Side-chain requirements of a minibinder against an acylphosphatase

The starting design is a 90-residue minibinder that lays its first two helices against an acylphosphatase from the PVC group of bacteria. All structures and effects on binding described here come from computational prediction, not from laboratory measurement.

Target sequence: MEQREIFFSGMVQGVGFRYTTQRIAARYQVTGYVENLPDGRVHLVVEGDPQEIDRFVSEIYQHLGGFIRSADVNRGPATQKFQRFSIRYGGT

Starting design: MSEEERREQERRNEELADLFAELTPIFARGRVSEEERARLLRMLRRGDSMVDRFIQTPGSLEEFERTMRYLRSAKREFERALAEMERRQR

Here is the predicted structure of the unmutated complex.
């Protein structure tokens, strides 16, 4: 089980990126969240089998690649603290 | 808020989010003039704001229906713009 953290840069906020990502995630065995950051990036944290995450991310690029200028990717062991995939809105 | 009201709001939230998620790939797929692209992008950004506001603030049935009408209208506009461009190609 892997955790992949991706920071998407580009025309990624205010265009339904988070909602499209959540819809895509529902078709894969992944958990985690996606959120808008104050600096204009979209932050994705996803956990699952590495191959499942690869398919999920590939489909993100298939539908949303035209909005993405660049992405920063971090990988590590899954925390297993998520029960589903959701959109996070700011605040606590 | 009762549990029944909470479940109904979650259902409405999901319906709005699903409909809005249909718009983004349509926009990304289309090739239109710069002016049309700017117009469609403004519609997309307004839709994002409306859905975000509804999900984050307890919404009325009137707000839900208004937001749904907007998203459906935006979808028709996106589809019309793409169809118009396809007719202009050889």
């Amino acid at each position: 089980m892997e955790q992949r953290e991706i920071f998407f840069s580009g025309m990624v906020q205010g265009v339904g990126f988070r909602y499209t990502t959540q819809r895509i995630a529902a078709r894969y065995q992944v958990t985690g969240y996606v959120e808008n950051l104050p600096d204009g990036r979209v932050h994705l944290v996803v956990e699952g089998d590495p191959q499942e995450i690869d398919r999920f991310v590939s489909e993100i690029y298939q539908h949303l690649g035209g909005f993405i200028r660049s992405a920063d990717v971090n990988r590590g062991p899954a925390t297993q603290k998520f029960q589903r995939f959701s959109i996070r809105y700011g605040g606590t | 808020m009762s549990e029944e009201e909470r479940r109904e709001q979650e259902r409405r939230n999901e319906e709005l989010a699903d409909l809005f998620a249909e718009l983004t790939p349509i926009f990304a797929r289309g090739r239109v003039s710069e002016e049309e692209r700017a117009r469609l992008l403004r519609m997309l950004r307004r839709g994002d704001s409306m859905v975000d506001r509804f999900i984050q603030t307890p919404g009325s049935l009137e707000e839900f229906e208004r937001t749904m009408r907007y998203l459906r209208s935006a979808k028709r506009e996106f589809e019309r713009a793409l169809a118009e461009m396809e007719r202009r190609q050889r």

On binder helix 1, Ala17, Asp18, Phe20 and Ala21 cover the target's surface from Val15 to Arg23. Binder Thr24 hydrogen-bonds to the backbone of target Val15 and, with Phe27 and Ala28, rests against target Phe67. On helix 2, Leu41, Leu44, Arg45 and Asp48 follow the target loop from Met11 to Gly16. Binder Asp48 and Asp52 both form salt bridges with target Arg18, while binder Val51, Ile55 and Gln56 between them cover target Tyr19 and Tyr89. Each step modifies the current lead, meaning the best design so far, and is compared with it.

1. Checked in silico, Asp52Glu looks like a large downgrade. The aspartate on helix 2 pairs with target Arg18 and both hydrogen-bonds to and packs against target Tyr19. With glutamate, no reliable binding arrangement emerges. The charge is unchanged, so the extra methylene probably carries the carboxylate beyond the position these partners require. The starting design remains the current lead.

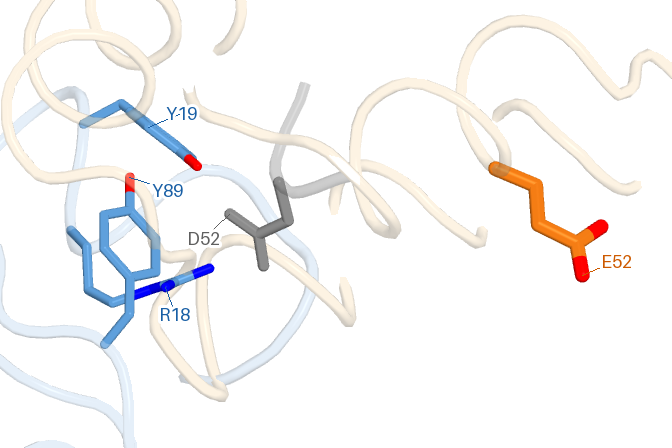
Asp52Glu laid onto the earlier design's pose, with the old side chain in gray, the new one in orange, and target Arg18, Tyr19 and Tyr89 in blue. Each close-up shows one of several predicted models, with close polar atoms joined by dashes; the text goes by what most predictions agree on, which may be fewer bonds.

2. When it comes to Leu41His, predicted binding gets worse. Histidine still lies against target Met11, as the helix 2 leucine does, and binder Asp52 adds a contact with target Tyr89. A polar ring is plausibly a poorer partner for methionine than an aliphatic chain. Leu41 stays.

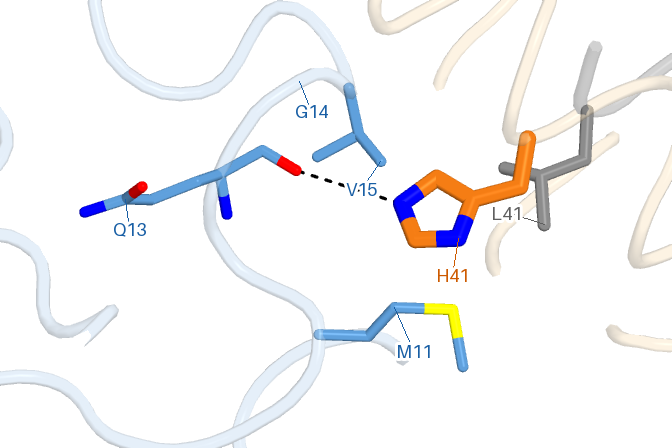
Leu41His beside target Met11, Gln13, Gly14 and Val15.

3. Scoring Pro58Arg suggests better predicted binding. Neither residue at this binder loop position makes a lasting contact with the target, so the contacts do not explain the gain. Removing proline may relax the backbone just after helix 2. The variant becomes the current lead.

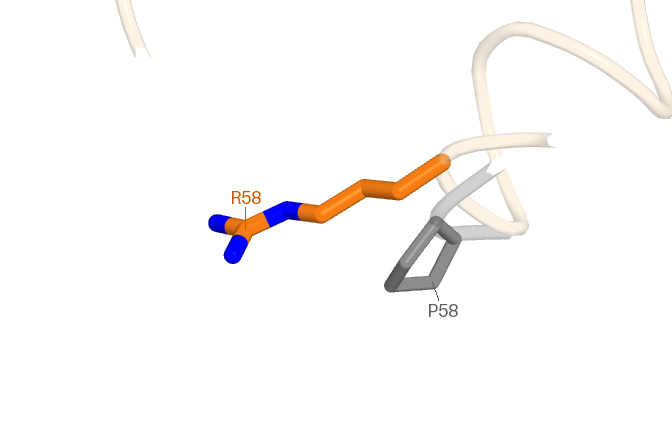
Pro58Arg, with no target residue close enough to be drawn.

4. With the current lead as the baseline, Asp18Thr plus Phe20Met raises predicted affinity. On helix 1, threonine only grazes target Arg23, as aspartate does in the lead. Methionine keeps the phenylalanine's contacts with target Gly16 and Tyr19 but not Val15, and binder Ile55 loses touch with target Tyr19. A flexible chain may settle more easily here than a rigid ring, but neither substitution is tested alone. Both are carried forward.

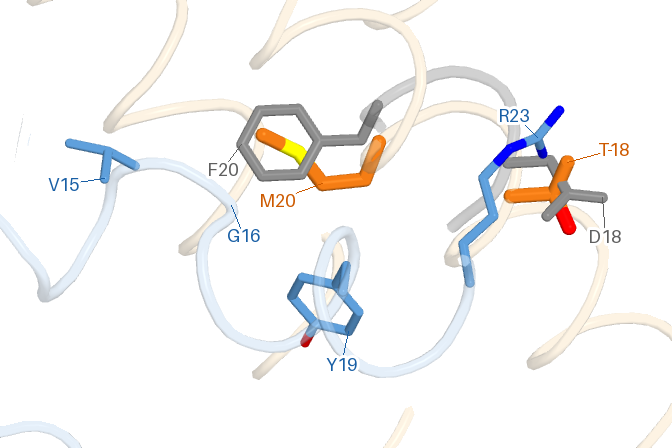
Phe20Met and Asp18Thr with target Val15, Gly16, Tyr19 and Arg23.

5. In silico, the combination of Phe27Trp, Val51Ile and Asp52Pro looks like a severe downgrade. The original residues engage target Phe67, Tyr19 and Arg18, whereas the variant cannot be placed on the target with confidence. Proline removes the salt bridge and may distort helix 2, although the two enlarged side chains could also contribute. None is kept.

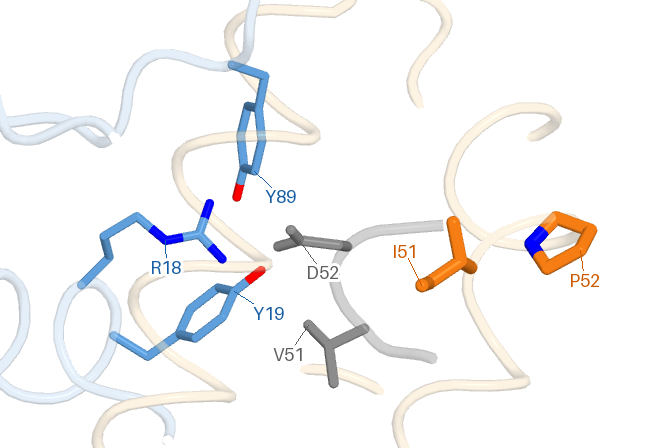
Asp52Pro and Val51Ile laid onto the earlier pose, with target Arg18, Tyr19 and Tyr89.

6. As for Gln56Met, modelled binding stays about where it was. Glutamine on helix 2 leans against target Tyr89, and methionine does the same while also reaching target Gly90. Extra nonpolar contact near the end of the target chain seems to be worth little, and Gln56 is retained.

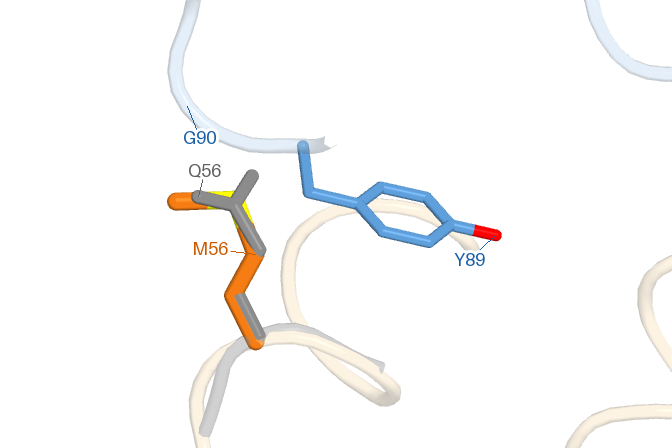
Gln56Met beside target Tyr89 and Gly90.

7. Evaluating Ala28Leu suggests essentially unchanged binding in the model. Alanine on helix 1 touches only target Phe67, while leucine extends to target Leu64 and Gly66 as well. This patch appears to have room for a larger hydrophobic group without rewarding it. The current lead keeps alanine.

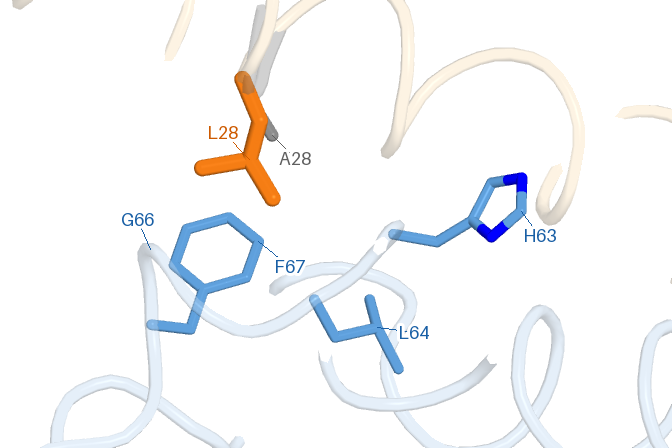
Ala28Leu with target His63, Leu64, Gly66 and Phe67.

8. Relative to the current lead, Asp48Lys with Asp52Lys sharply lowers predicted affinity. Both aspartates pair with target Arg18, and binder Asp48 also sits against target Gly14 and hydrogen-bonds to the backbone of target Gly16. The double lysine variant yields no dependable complex. Two positive charges facing an arginine would be expected to turn attraction into repulsion, and both aspartates stay.

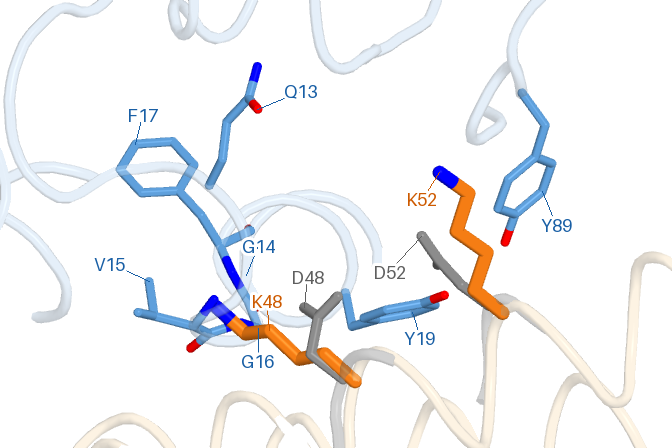
Asp48Lys and Asp52Lys laid onto the earlier pose, with target Gln13 through Phe17, Tyr19 and Tyr89.

9. Checked computationally, Ala17Lys looks like a wash. Lysine preserves the alanine's contact with target Tyr19 and adds a hydrogen bond to target Gln22. That bond may only repay the cost of ordering and partly desolvating a long, flexible side chain. The substitution is not adopted.

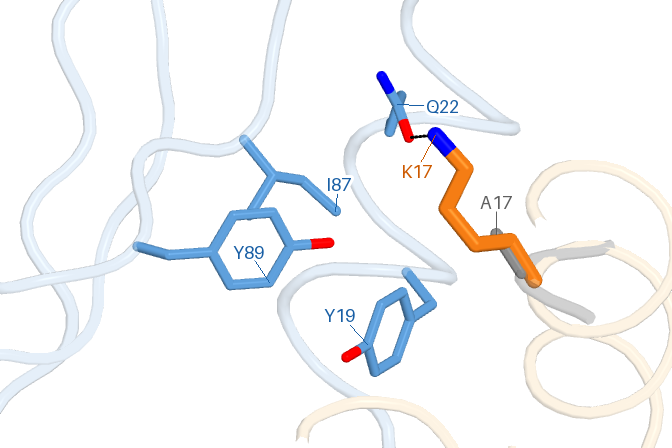
Ala17Lys with target Tyr19, Gln22, Ile87 and Tyr89.

10. In the case of Glu22Asp, predicted binding holds roughly steady. The helix 1 glutamate merely brushes target Arg23, whereas the shorter aspartate forms a salt bridge with it. Water competes well with surface ion pairs, which may be why this one brings no clear benefit. Glu22 remains.

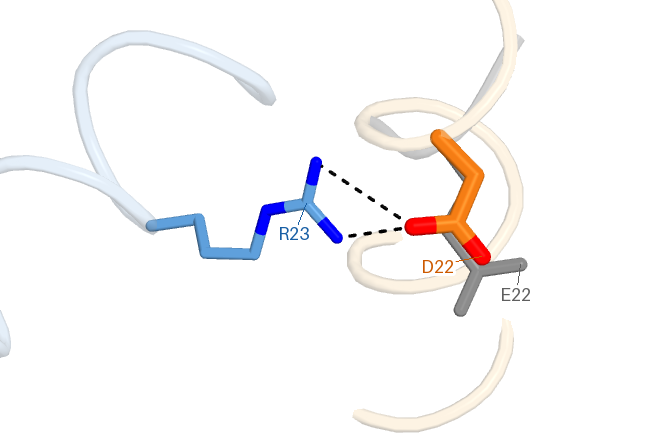
Glu22Asp beside target Arg23.

11. Scoring Arg37Val with Asp52Thr suggests much poorer predicted binding. In the lead, Arg37 makes only glancing contact with target Met11, while Asp52 holds target Arg18 and Tyr19. The variant has no trustworthy placement. Loss of the carboxylate is the likelier cause, though the two effects are not separated, and both substitutions are dropped.

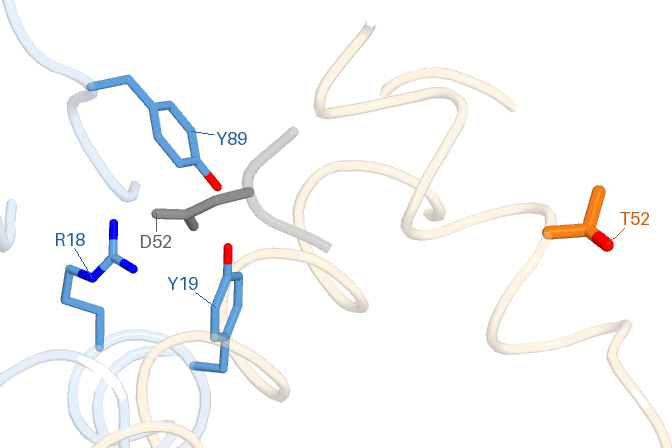
Asp52Thr laid onto the earlier pose, with target Arg18, Tyr19 and Tyr89.

12. Against the current lead, Ala17Lys, Thr18Asp and Ala28Leu together keep computed affinity near baseline. Lysine again bonds to target Gln22, and leucine again spreads over target Leu64, Gly66 and Phe67. Aspartate replaces the threonine's faint contact with target Arg23 by a backbone hydrogen bond. A busier interface along helix 1 is not necessarily a better one, and the lead is unchanged.

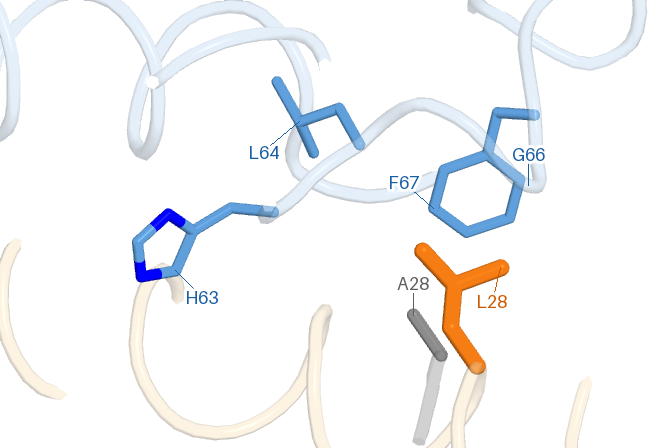
Ala28Leu in the combined variant, with target His63, Leu64, Gly66 and Phe67.

13. Examined in silico, Leu44Ile, Asp52Asn and Gln56Ser amount to a large downgrade. Isoleucine maintains the leucine's packing against target Val15, but the short serine no longer holds target Tyr89. Asparagine trades the salt bridge to target Arg18 for a hydrogen bond and loses the bond to target Tyr19. A neutral amide of similar shape is probably not enough here, although the other changes may share the blame. All three are discarded.

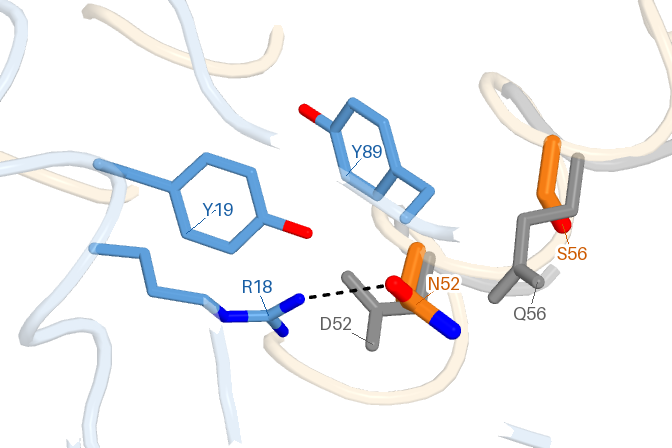
Asp52Asn and Gln56Ser with target Arg18, Tyr19 and Tyr89.

14. When it comes to Ala21Thr with Phe27Trp, predicted binding gets far worse. Threonine keeps the alanine's contacts with target Tyr19 and Arg23 and adds target Thr20, while tryptophan, like phenylalanine, meets target Phe67. The contacts alone do not account for the loss. A poorly satisfied hydroxyl or an oversized indole could be responsible, and neither substitution is kept.

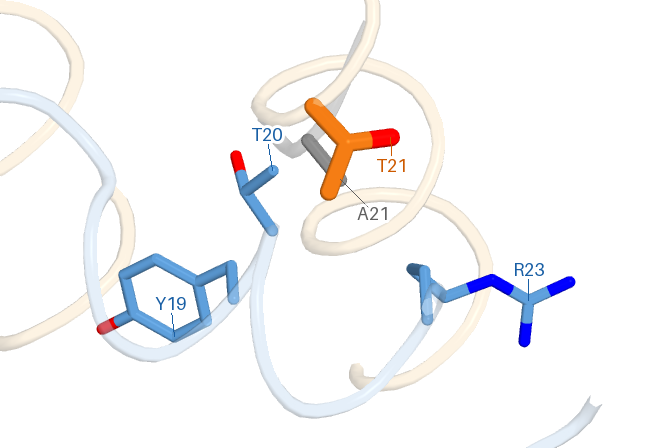
Ala21Thr with target Tyr19, Thr20 and Arg23.

15. Assessing Ala21Val, Ala28Leu and Gly30Ile together suggests better modelled binding. Valine presents more nonpolar surface to the same target Tyr19 and Arg23, leucine covers target Gly66 as well as Phe67, and binder loop position 30 still has no stable target contact. Elsewhere, target Arg23 gains a salt bridge from binder Glu14 and a hydrogen bond from binder Thr18. Binder Arg45 forms a backbone-to-backbone hydrogen bond with target Gly14, while binder Met20 leaves target Gly16. Since Ala28Leu alone is neutral, the gain probably involves one of the other substitutions or the combination. All three enter the current lead.

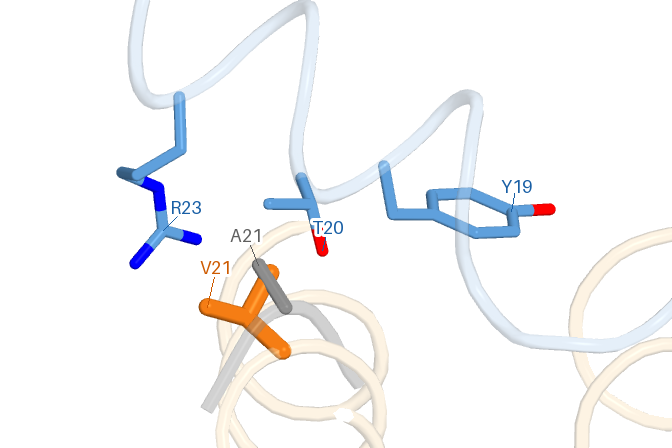
Ala21Val with target Tyr19, Thr20 and Arg23.

16. With this lead as the baseline, Thr18Asp, Met20Leu and Arg58Gly leave predicted affinity about level. Aspartate turns the hydrogen bond with target Arg23 into a salt bridge, leucine touches target Gly16 in addition to Tyr19, and binder Asp52 gains packing against that tyrosine. Glycine, like arginine, has no steady partner, which fits the idea that removing proline matters more than adding arginine. None is adopted.

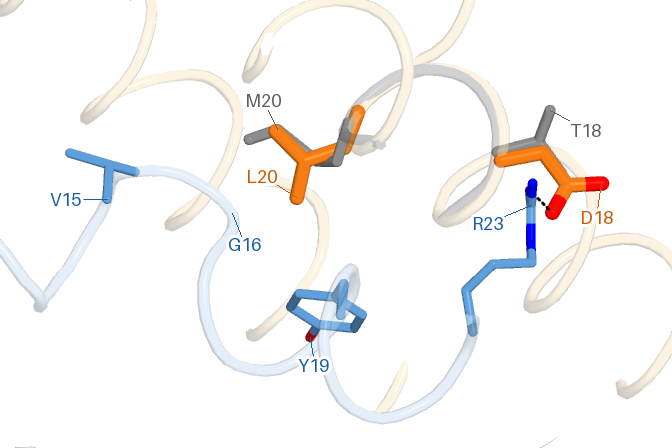
Met20Leu and Thr18Asp with target Val15, Gly16, Tyr19 and Arg23.

17. Checked in silico, Asp52Ile looks like a downgrade. Isoleucine retains contact with target Tyr89 but gives up the salt bridge to target Arg18 and the hydrogen bonds to target Tyr19. Along helix 2, Arg45 and Asp48 lose their bonds to the target loop backbone, and Ile55 parts from target Tyr19. New contacts from binder Glu14 to target Arg23 and binder Phe27 to target Met11 apparently do not compensate. Asp52, which may help seat the whole helix, stays.

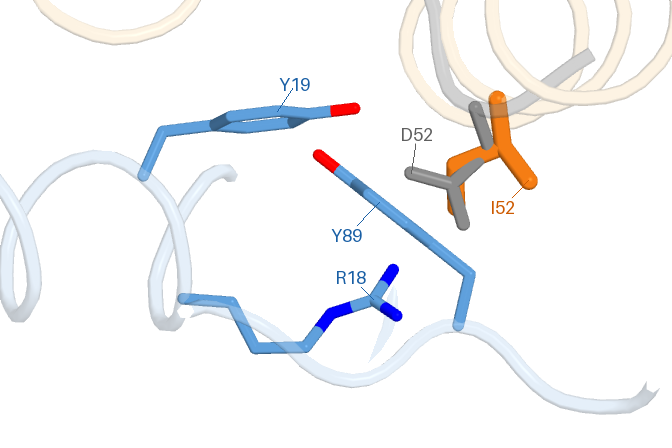
Asp52Ile with target Arg18, Tyr19 and Tyr89.

18. As for Glu14Asp, Val21Ile and Leu28Gly, computed binding stays about the same. Aspartate preserves the salt bridge to target Arg23, isoleucine adds target Thr20 to the valine's contacts, and glycine gives up the leucine's packing, scarcely reaching target Phe67. Binder Met20 shifts from target Tyr19 to Gly16. Either these positions are tolerant or gains and losses cancel, and the lead stands.

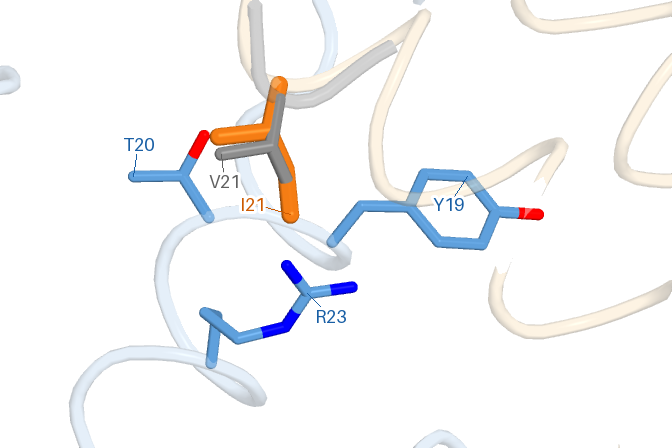
Val21Ile with target Tyr19, Thr20 and Arg23.

19. Scoring Val21Leu with Leu44Glu suggests far poorer predicted binding. Leucine keeps target Arg23 but exchanges target Tyr19 for Thr20. Glutamate still lies against target Val15, and binder Arg45 loses its backbone bond to target Gly14. Pressing a charge against valine is probably costly, though the altered shape at position 21 may also matter. Neither is kept.

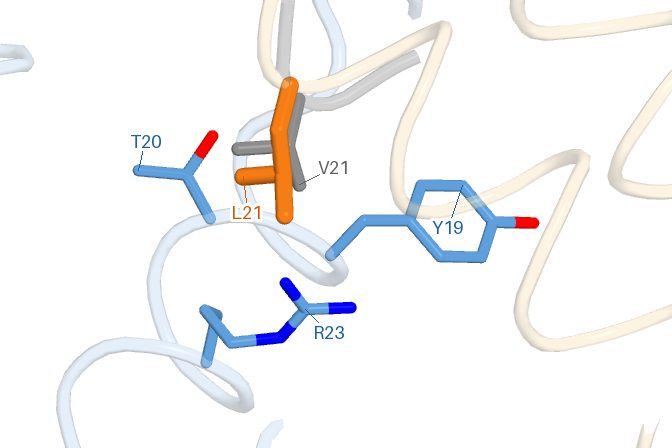
Val21Leu with target Tyr19, Thr20 and Arg23.

The best design overall is the lead from step 15, carrying Asp18Thr, Phe20Met, Ala21Val, Ala28Leu, Gly30Ile and Pro58Arg. It is predicted to bind far better than the starting design, and its interface is modelled with confidence.

Final design: MSEEERREQERRNEELATLMVELTPIFLRIRVSEEERARLLRMLRRGDSMVDRFIQTRGSLEEFERTMRYLRSAKREFERALAEMERRQR

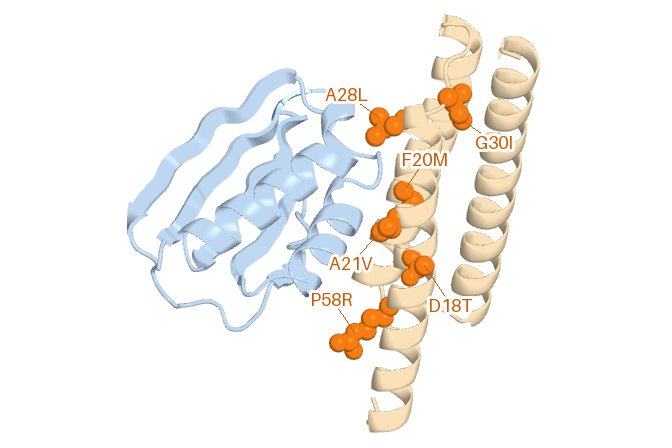
The whole final complex, with the target in pale blue, the binder in pale orange and the side chains that differ from the start as orange spheres.

The predictions favor a binder that offers target Arg18 short acidic side chains at positions 48 and 52. The evidence is firmest for Asp52, since every variant replacing it fares worse, even with glutamate; Asp48 is changed only alongside it. Beside this pair, the preferred designs keep Leu41 and Leu44 against target Met11 and Val15, Phe27 against target Phe67, and Val51 and Ile55 against target Tyr19. Binder Thr24 and Arg45 bond to the target loop backbone, though neither is varied.

On helix 1, the predictions favor methionine or leucine at position 20 and valine or isoleucine at position 21, all judged in combination with other changes, and they prefer arginine to proline at loop position 58. Binder positions 17, 22, 28 and 56 accept the single substitutions tried, but their added contacts bring no clear predicted gain. The changes to avoid are replacing Asp52, facing target Arg18 with positive charges and putting polar groups at binder position 41 or, less certainly, 44. Tryptophan at 27 and threonine or leucine at 21 also warrant caution, as they appear only in combinations predicted to bind far worse.